Target, a PqqD family protein from Lachnospiraceae: MGRKKEKKENYLDYVFMKNPAYAWKEKEDGLVCLIIEWKGFYHWLAQKVFHRPKQSEIAMDALGSFVWKQLDGKRDMHEVAELVKQEFGEKADPVYERLIKFVEIMRDNKFVLLKEERKDA

Starting antibody Fv: VH: QVQLVESGGGVVQPGRSLRLSCAASGFTFRNYKMHWVRQAPGKGLEWVAIIRRDADNKYYADSVKGRFTISRDNSKNTLHLQMNSLRAEDTAIYYCARFNYSNNPSEMSLFLDVWGQGTTVTVSS VL: QSVLTQPPSVSEAPRQRVTISCSGSSSDFGKLFLNWYQQFPGKAPKLLIYYNNKRPSGVSDRFSGSKSGTSASLAISGLQSEDEAYYYCAAYLILAHSMVFGGGTKLTVL

The two are predicted to dock like this:
């Protein structure tokens, strides 16, 4: 209980970057689509034996698309939350919970990476 | 009590270097992003640089980019500004300031809530 | 060449109300959350207003902020001689990783 609350508060201080392993595109309506290419032996097998497509697309809604575009490896989640509030106003509320949930899902799927901190100054 | 104290200002000739320091006390320094802001004589406030919690995560105003280096030592609770290739237009009072935010979504904002007293840098030929 | 524009000075009589304007040249000005800073001569700036219109603890309710699409204002009611200072609007430009200040406005109480 206290550990989850502390971790949630720590998330707002975290900095995330897009995982460069996944291409993405912005559609004409401003929404983001992740492009997932299967590679390696299982990709080869899926294409040649099971006739699976080379890539999959994951579409994001307006909030997710906006957040995705702001993850630059420099801004922390407090800064991203303020950008979301500036863009969507009250429609973003509860902004902290929604942002953390989105980022946790993206992190769990490895679409975004927690930027490592340097130890030496 | 939360406090920031700048030091290292002085009178130097153009082309020389100075290193400013800012000693922080009364708060957990490593958890805060920090700024340098300067003010030339008779002029307004000019933002100089930001450093985030990650000391490699830093940005500069175009007027100082390539000449100034912001840094922090979290073990000593100090912020620094290395100023190289100083010019007459760098003459100013230099403030360090703590960047903060409100956790209340109804009052969400990023702001400079604590400022030091400033240290004066004069660059004259 | 500030992104935020303020008049260089304003003046008003004691006990009256004065407003100090702040306008931006950026199309995104309407989305920004502005700060206002008060600076007495020879002193460091002090945070006066954040989130366009919110006062930190310890700031008198004589100070109020407002913002509309293309401009913002700091209003000071019940003017006192102790309100003579410079007032700066400011914003953190999150996308640019930078802070901007208006040119500052000198308030004179007549």
């Amino acid at each position: 209980m206290g550990r989850k609350k502390e971790k949630k508060e720590n998330y707002l201080d975290y900095v995330f970057m897009k995982n460069p392993a996944y291409a993405w595109k912005e559609k004409e309506d401003g929404l983001v689509c992740l492009i997932i290419e299967w590679k390696g032996f299982y990709h080869w097998l899926a294409q040649k034996v099971f006739h699976r497509p080379k890539q999959s697309e994951i579409a994001m809604d307006a909030l997710g698309s906006f957040v995705w575009k702001q993850l630059d490896g420099k801004r922390d989640m407090h800064e991203v939350a303020e950008l979301v509030k500036q863009e969507f106003g009250e429609k973003a509320d509860p902004v902290y919970e929604r942002l953390i949930k989105f980022v946790e899902i993206m992190r769990d799927n490895k679409f975004v990476l927690l930027k490592e901190e340097r130890k030496d100054a | 009590q939360v406090q920031l104290v700048e030091s290292g200002g002085g009178v130097v000739q153009p082309g020389r270097s100075l290193r400013l320091s800012c000693a922080a006390s009364g708060f957990t320094f490593r958890n805060y992003k920090m700024h340098w802001v300067r003010q030339a004589p008779g002029k307004g406030l000019e933002w100089v640089a930001i450093i985030r919690r990650d000391a490699d995560n830093k940005y500069y105003a175009d007027s100082v980019k390539g000449r100034f280096t912001i840094s922090r030592d979290n073990s000593k609770n100090t912020l620094h500004l290395q100023m190289n290739s100083l010019r007459a237009e760098d003459t100013a009072i230099y403030y360090c300031a703590r960047f903060n935010y409100s956790n209340n979504p109804s009052e969400m904002s990023l702001f400079l809530d604590v400022w030091g007293q400033g240290t004066t840098v004069t660059v004259s030929s | 060449q500030s992104v935020l524009t303020q008049p260089p000075s304003v003046s008003e009589a004691p006990r009256q109300r004065v407003t100090i304007s702040c306008s931006g040249s950026s199309s995104d000005f309407g989305k920004l959350f502005l700060n206002w800073y008060q600076q007495f001569p020879g002193k460091a700036p002090k945070l006066l207003i954040y989130y366009n219109n919110k006062r930190p603890s310890g700031v008198s309710d004589r100070f109020s902020g407002s913002k509309s699409g293309t401009s913002a204002s700091l209003a000071i009611s019940g003017l006192q001689s102790e309100d003579e200072a410079y007032y700066y609007c400011a914003a953190y430009l999150i996308l640019a990783h930078s802070m901007v200040f208006g040119g500052g406005t000198k308030l004179t109480v007549l």

The site centres on the target's helical stretch from His78 to Glu87, with the preceding loop, Asp13, Tyr96 and the C-terminal tail around it. Antibody residues are marked HC (heavy chain) or LC (light chain) and numbered sequentially along each; unmarked residues are the target's. Every structure and outcome here is computed, and none is measured. Each mutant is built on the running best and compared with it.

The first mutant changes LC tyrosine 92 to methionine, removing a CDR-L3 ring that rests against Glu79 and hydrogen-bonds to it. It is predicted to bind much more tightly and becomes the running best. The methionine makes no lasting contact, but HC Arg52 now lies against Lys74, and LC Leu95 gains a backbone hydrogen bond with Arg75. Losing the rigid ring may let these neighbours settle onto the target.

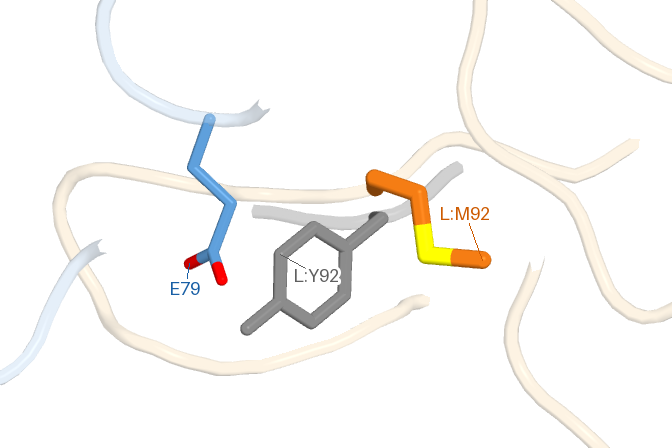
LC tyrosine 92 to methionine beside Glu79, with the old side chain gray, the new one orange and the target blue. The close-ups each come from a single predicted structure, whose polar contacts are dashed; only those that persist from model to model count as bonds in the text.

In CDR-H3, changing HC methionine 108 to isoleucine replaces a side chain touching His78, Ala81 and Tyr96. The substitution is predicted to be harmless but no improvement, and is not kept. Isoleucine retains Ala81 and Tyr96, trading His78 for Glu82, Lys85 and Val95. This patch seems to accept either hydrophobic shape.

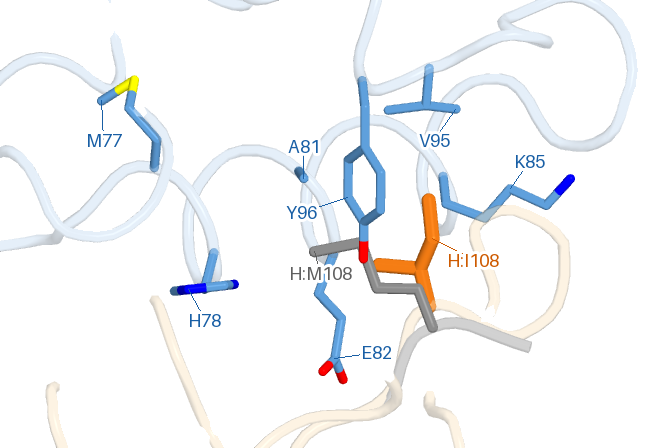
HC methionine 108 to isoleucine among His78, Ala81, Val95 and Tyr96.

Nearby, HC proline 105 to isoleucine alters another partner of Tyr96. This is predicted to be very harmful, and no reliable binding arrangement emerges. Proline restricts its backbone, so it may hold CDR-H3 in a shape that hydrophobicity alone cannot maintain.

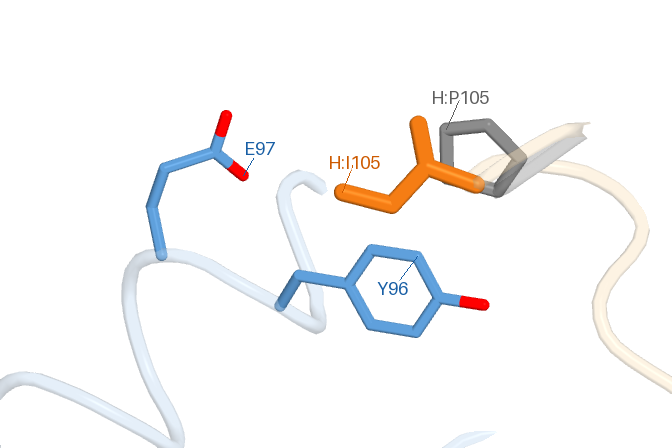
HC proline 105 to isoleucine near Tyr96 and Glu97, overlaid on the earlier pose.

The next mutant combines HC asparagine 57 to arginine, LC aspartate 28 to lysine and LC isoleucine 94 to valine. The asparagine, in CDR-H2, touches Lys74 and hydrogen-bonds to its backbone; the aspartate has no steady partner. The isoleucine, in CDR-L3, contacts Glu79, Glu82 and Leu83 and makes a backbone hydrogen bond with Arg75. Predicted binding is far weaker, with no dependable placement of the antibody. Arginine may be unwelcome beside the positive Lys74, though no substitution can be singled out.

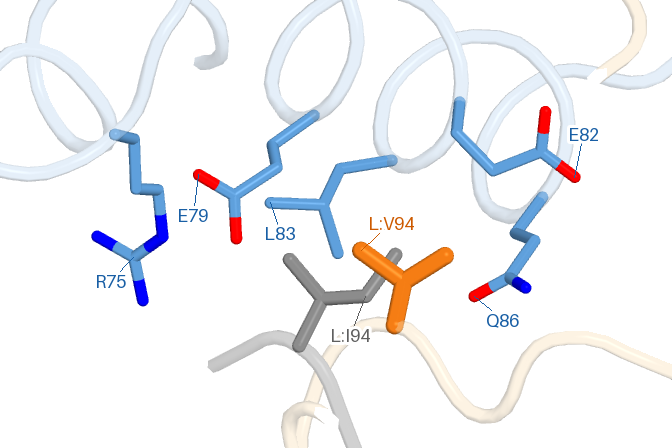
LC isoleucine 94 to valine near Arg75, Glu79, Glu82 and Leu83.

LC isoleucine 94 to valine recurs with HC asparagine 57 to glutamine and HC arginine 52 to tyrosine. Like the asparagine, this CDR-H2 arginine touches Lys74 and bonds to its backbone; it also forms a salt bridge with Glu79. The combination is predicted to be very harmful, leaving the complex uncertain. Tyrosine cannot supply that charge, and the longer glutamine may misplace its amide.

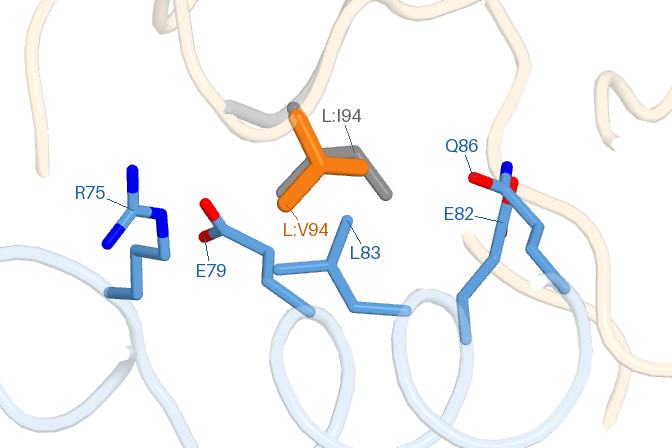
LC isoleucine 94 to valine near Glu79 and Leu83, overlaid on the earlier pose.

LC leucine 32 to aspartate changes a CDR-L1 residue that only grazes Gln86. The mutant is predicted to bind far more weakly, and its position on the target is unresolved. So slight a contact does not explain this; the leucine may support its own loop.

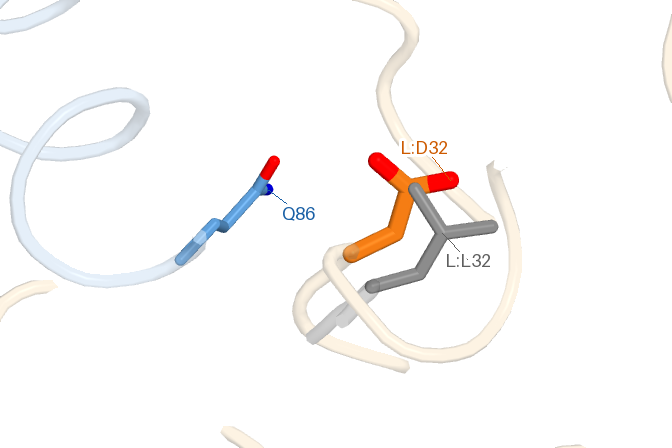
LC leucine 32 to aspartate beside Gln86, overlaid on the earlier pose.

Another mutant joins HC arginine 53 to asparagine, HC proline 105 to tyrosine and HC leucine 110 to asparagine. The arginine forms salt bridges with Asp13 and Asp76, the proline touches Tyr96, and the leucine lies on Glu79 and Glu82, with a backbone hydrogen bond to the latter. Together they are predicted to be very harmful. HC Tyr105 still meets Tyr96 and HC Asn110 bonds to Glu82, but HC Asn53 finds no partner. The antibody shifts and HC Lys33 loses Glu79, so weakened charge pairing plausibly contributes.

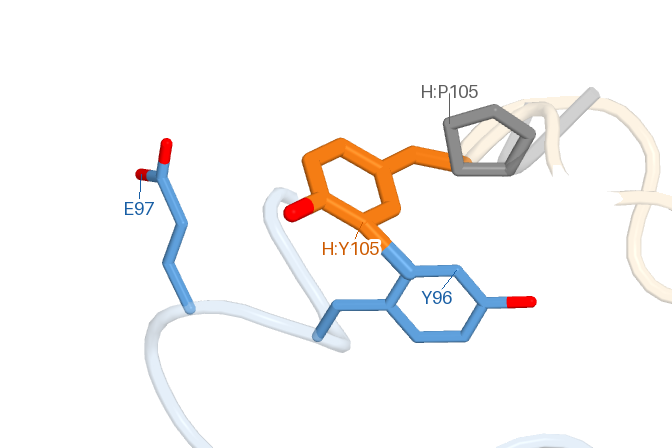
HC proline 105 to tyrosine near Tyr96 and Glu97.

HC arginine 53 to tyrosine alters that same partner of Asp13 and Asp76 on its own. The mutant is predicted to bind more weakly. Tyrosine hydrogen-bonds to Asp76 and rests against it, Glu116 and Arg118, but loses Asp13. A neutral ring appears a poor exchange for a positive charge among these acids.

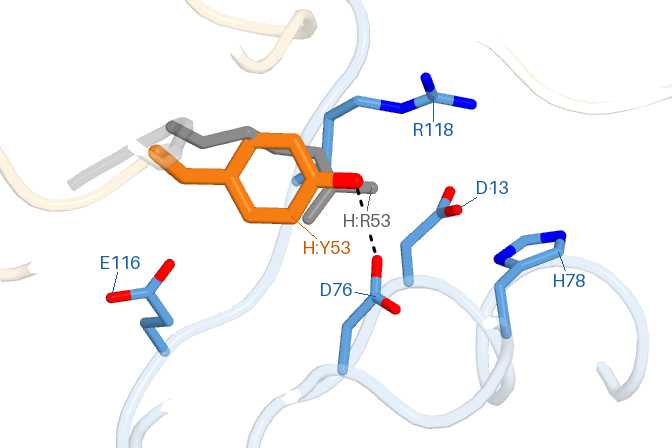
HC arginine 53 to tyrosine among Asp13, Asp76, Glu116 and Arg118.

HC methionine 108 to isoleucine returns alongside HC alanine 55 to proline and HC tyrosine 101 to histidine. The methionine touches His78, Ala81 and Tyr96, the tyrosine leans on His78, and the alanine has no steady contact. The set is predicted to be helpful and becomes the running best. HC His101 adds a hydrogen bond to His78, HC Ile108 packs as it did alone, and HC Pro55 has no partner. Since isoleucine alone was neutral, the new bond or a stiffer CDR-H2 may account for the gain.

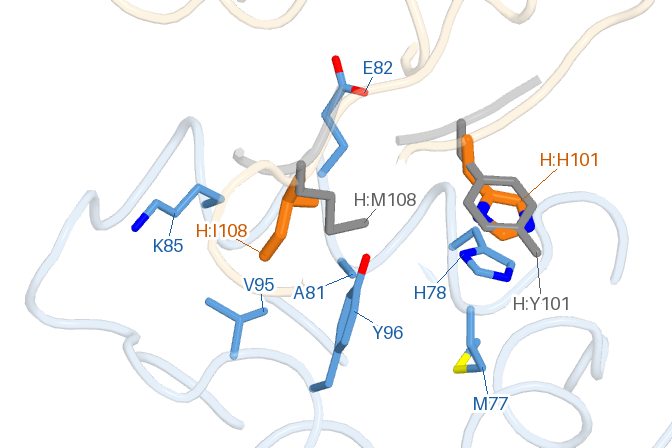
HC methionine 108 to isoleucine and HC tyrosine 101 to histidine around His78, Ala81 and Tyr96.

Next come HC aspartate 56 to tyrosine, HC asparagine 104 to aspartate and HC glutamate 107 to histidine, all at positions now without steady target contact. This mutant is predicted to bind more tightly and takes over as the running best. Of the new residues, only HC Tyr56 reaches the target, at Arg118 and Ala121. HC Arg53 exchanges salt bridges with Asp76 and Glu116 for one with Glu117, while framework HC Asp73 nears the like-charged Asp120. Packing against the tail may help, though the three effects cannot be separated.

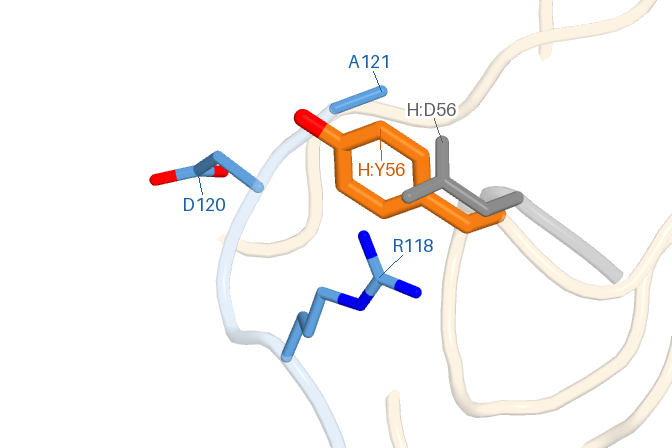
HC aspartate 56 to tyrosine near Arg118, Asp120 and Ala121.

HC arginine 52 to aspartate, HC serine 106 to glutamine and LC leucine 95 to tyrosine follow together. The arginine holds Lys74 and Glu79, the serine makes a backbone hydrogen bond with Lys85, and the leucine touches Leu83 and makes a backbone bond with Arg75. The prediction is much weaker binding. HC Gln106 keeps its bond, LC Tyr95 retains only Leu83, and HC Asp52 merely brushes Lys74. Reversing the charge that paired with Glu79 is a likely contributor.

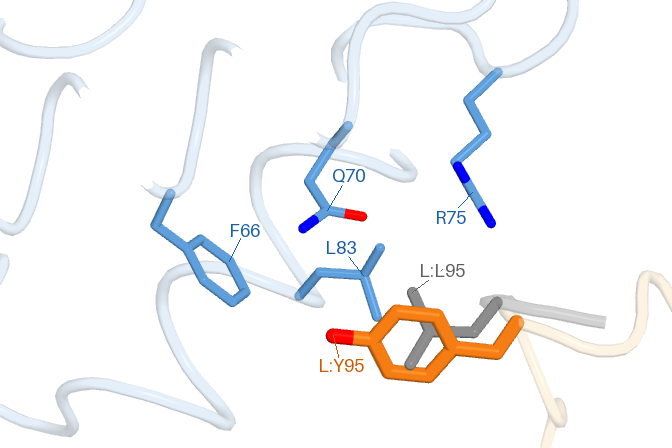
LC leucine 95 to tyrosine among Phe66, Gln70, Arg75 and Leu83.

LC isoleucine 94 to valine now appears alone, shortening a side chain that touches Arg75, Glu79, Glu82 and Leu83. It is predicted to be harmless, without gain, and the isoleucine stays. Valine loses Glu82 but keeps the rest, including the backbone bond. This suggests that its companions caused the earlier losses, although the background has since changed.

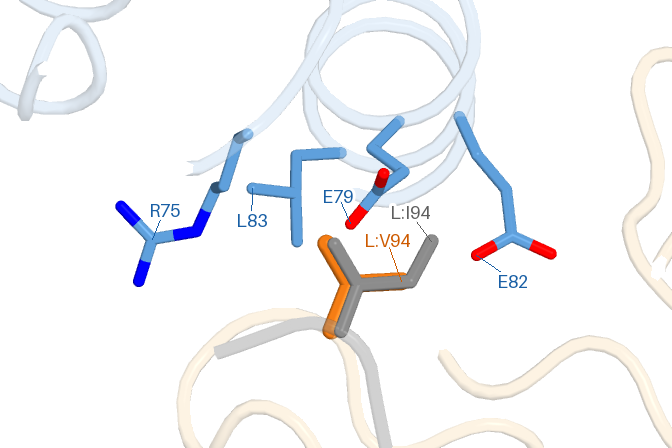
LC isoleucine 94 to valine among Arg75, Glu79, Glu82 and Leu83.

HC asparagine 57 to leucine replaces the amide that touches Lys74 and bonds to its backbone. The substitution is predicted to be very harmful. Leucine, similar in size, still touches Lys74, but the hydrogen bond is gone. A precisely placed polar group seems to matter here, consistent with the poor showing of the mutants carrying the longer glutamine or arginine.

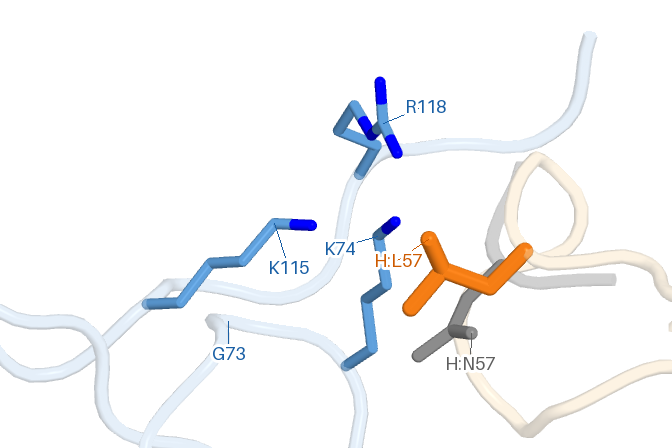
HC asparagine 57 to leucine near Gly73, Lys74, Lys115 and Arg118.

A light-chain mutant combines LC lysine 31 to histidine, LC tyrosine 51 to glutamate and LC isoleucine 94 to histidine. The lysine pairs with Glu87, the tyrosine rests on Lys85, and the isoleucine spans Arg75, Glu79, Glu82 and Leu83. It is predicted to bind far more weakly. LC Glu51 gains a salt bridge with Lys85 and LC His94 a hydrogen bond with Glu82, but LC His31 scarcely reaches Glu87. The antibody shifts and HC Lys33 loses Glu79; the new bonds apparently cannot repay these losses.

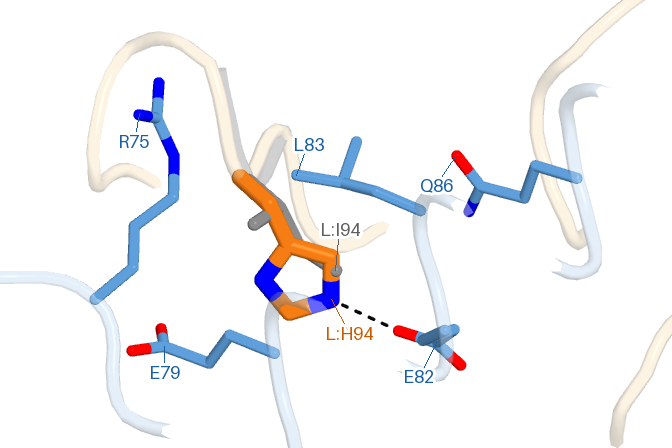
LC isoleucine 94 to histidine among Arg75, Glu79, Glu82 and Leu83.

HC aspartate 54 to serine accompanies HC asparagine 57 to arginine and LC phenylalanine 33 to alanine. The aspartate touches Arg118, the asparagine holds Lys74, and the phenylalanine covers Glu82, Lys85 and Gln86. These are predicted to be very harmful, and no convincing complex forms. Losing either the asparagine's bond or the broad aromatic contact could be responsible.

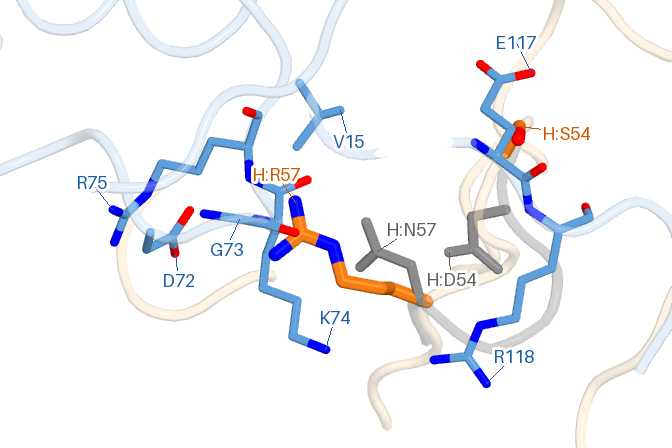
HC asparagine 57 to arginine and HC aspartate 54 to serine near Lys74 and Arg118, overlaid on the earlier pose.

A further mutant carries HC arginine 52 to lysine, HC leucine 110 to phenylalanine and LC leucine 32 to isoleucine. The arginine holds Lys74 and Glu79, the HC leucine lies along His78, Glu79 and Glu82, and the LC leucine grazes Gln86. Far weaker binding is predicted, with no settled orientation. Lysine may lack arginine's reach, or phenylalanine may crowd the helix; the cause remains open.

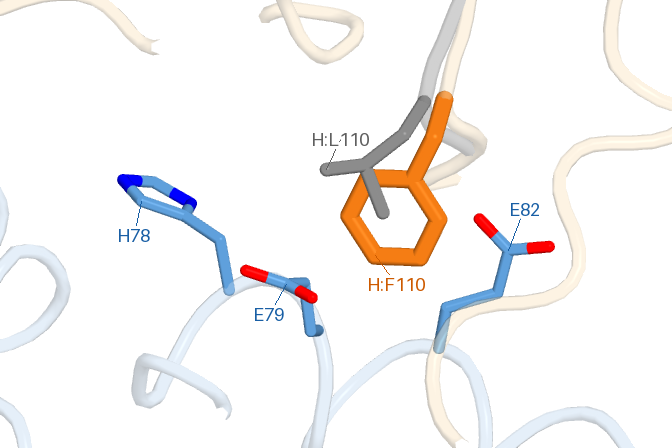
HC leucine 110 to phenylalanine near His78, Glu79 and Glu82, overlaid on the earlier pose.

The best design overall carries LC Met92 with HC Pro55, HC Tyr56, HC His101, HC Asp104, HC His107 and HC Ile108. It is predicted to bind much more tightly than the start, through a confidently modelled interface in which HC Pro55 now meets Lys119, Asp120 and Ala121.

Its sequence: VH: QVQLVESGGGVVQPGRSLRLSCAASGFTFRNYKMHWVRQAPGKGLEWVAIIRRDPYNKYYADSVKGRFTISRDNSKNTLHLQMNSLRAEDTAIYYCARFNHSNDPSHISLFLDVWGQGTTVTVSS VL: QSVLTQPPSVSEAPRQRVTISCSGSSSDFGKLFLNWYQQFPGKAPKLLIYYNNKRPSGVSDRFSGSKSGTSASLAISGLQSEDEAYYYCAAMLILAHSMVFGGGTKLTVL

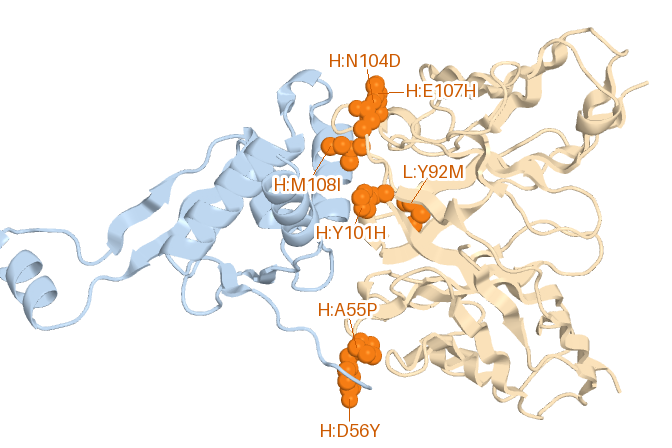
The final complex, with the target pale blue, the antibody pale orange and changed side chains as orange spheres.

The predictions favor positive side chains facing the target's acids: HC Lys33 and HC Arg52 at Glu79, HC Arg53 at Asp13 and Glu117, and LC Lys31 at Glu87. The Lys74 backbone is best served by the short amide of HC Asn57. Along the helix and around Tyr96, the favored design uses hydrophobic residues at HC 108, HC 110, LC 33, LC 94 and LC 95, with some latitude at HC 108 and LC 94. LC 92 does better with methionine than tyrosine, while HC His101 at His78 and HC Tyr56 on the tail have support only in combination. The predictions argue against giving up the salt bridges or the Lys74 hydrogen bond, replacing HC Pro105, or putting an acid at LC 32.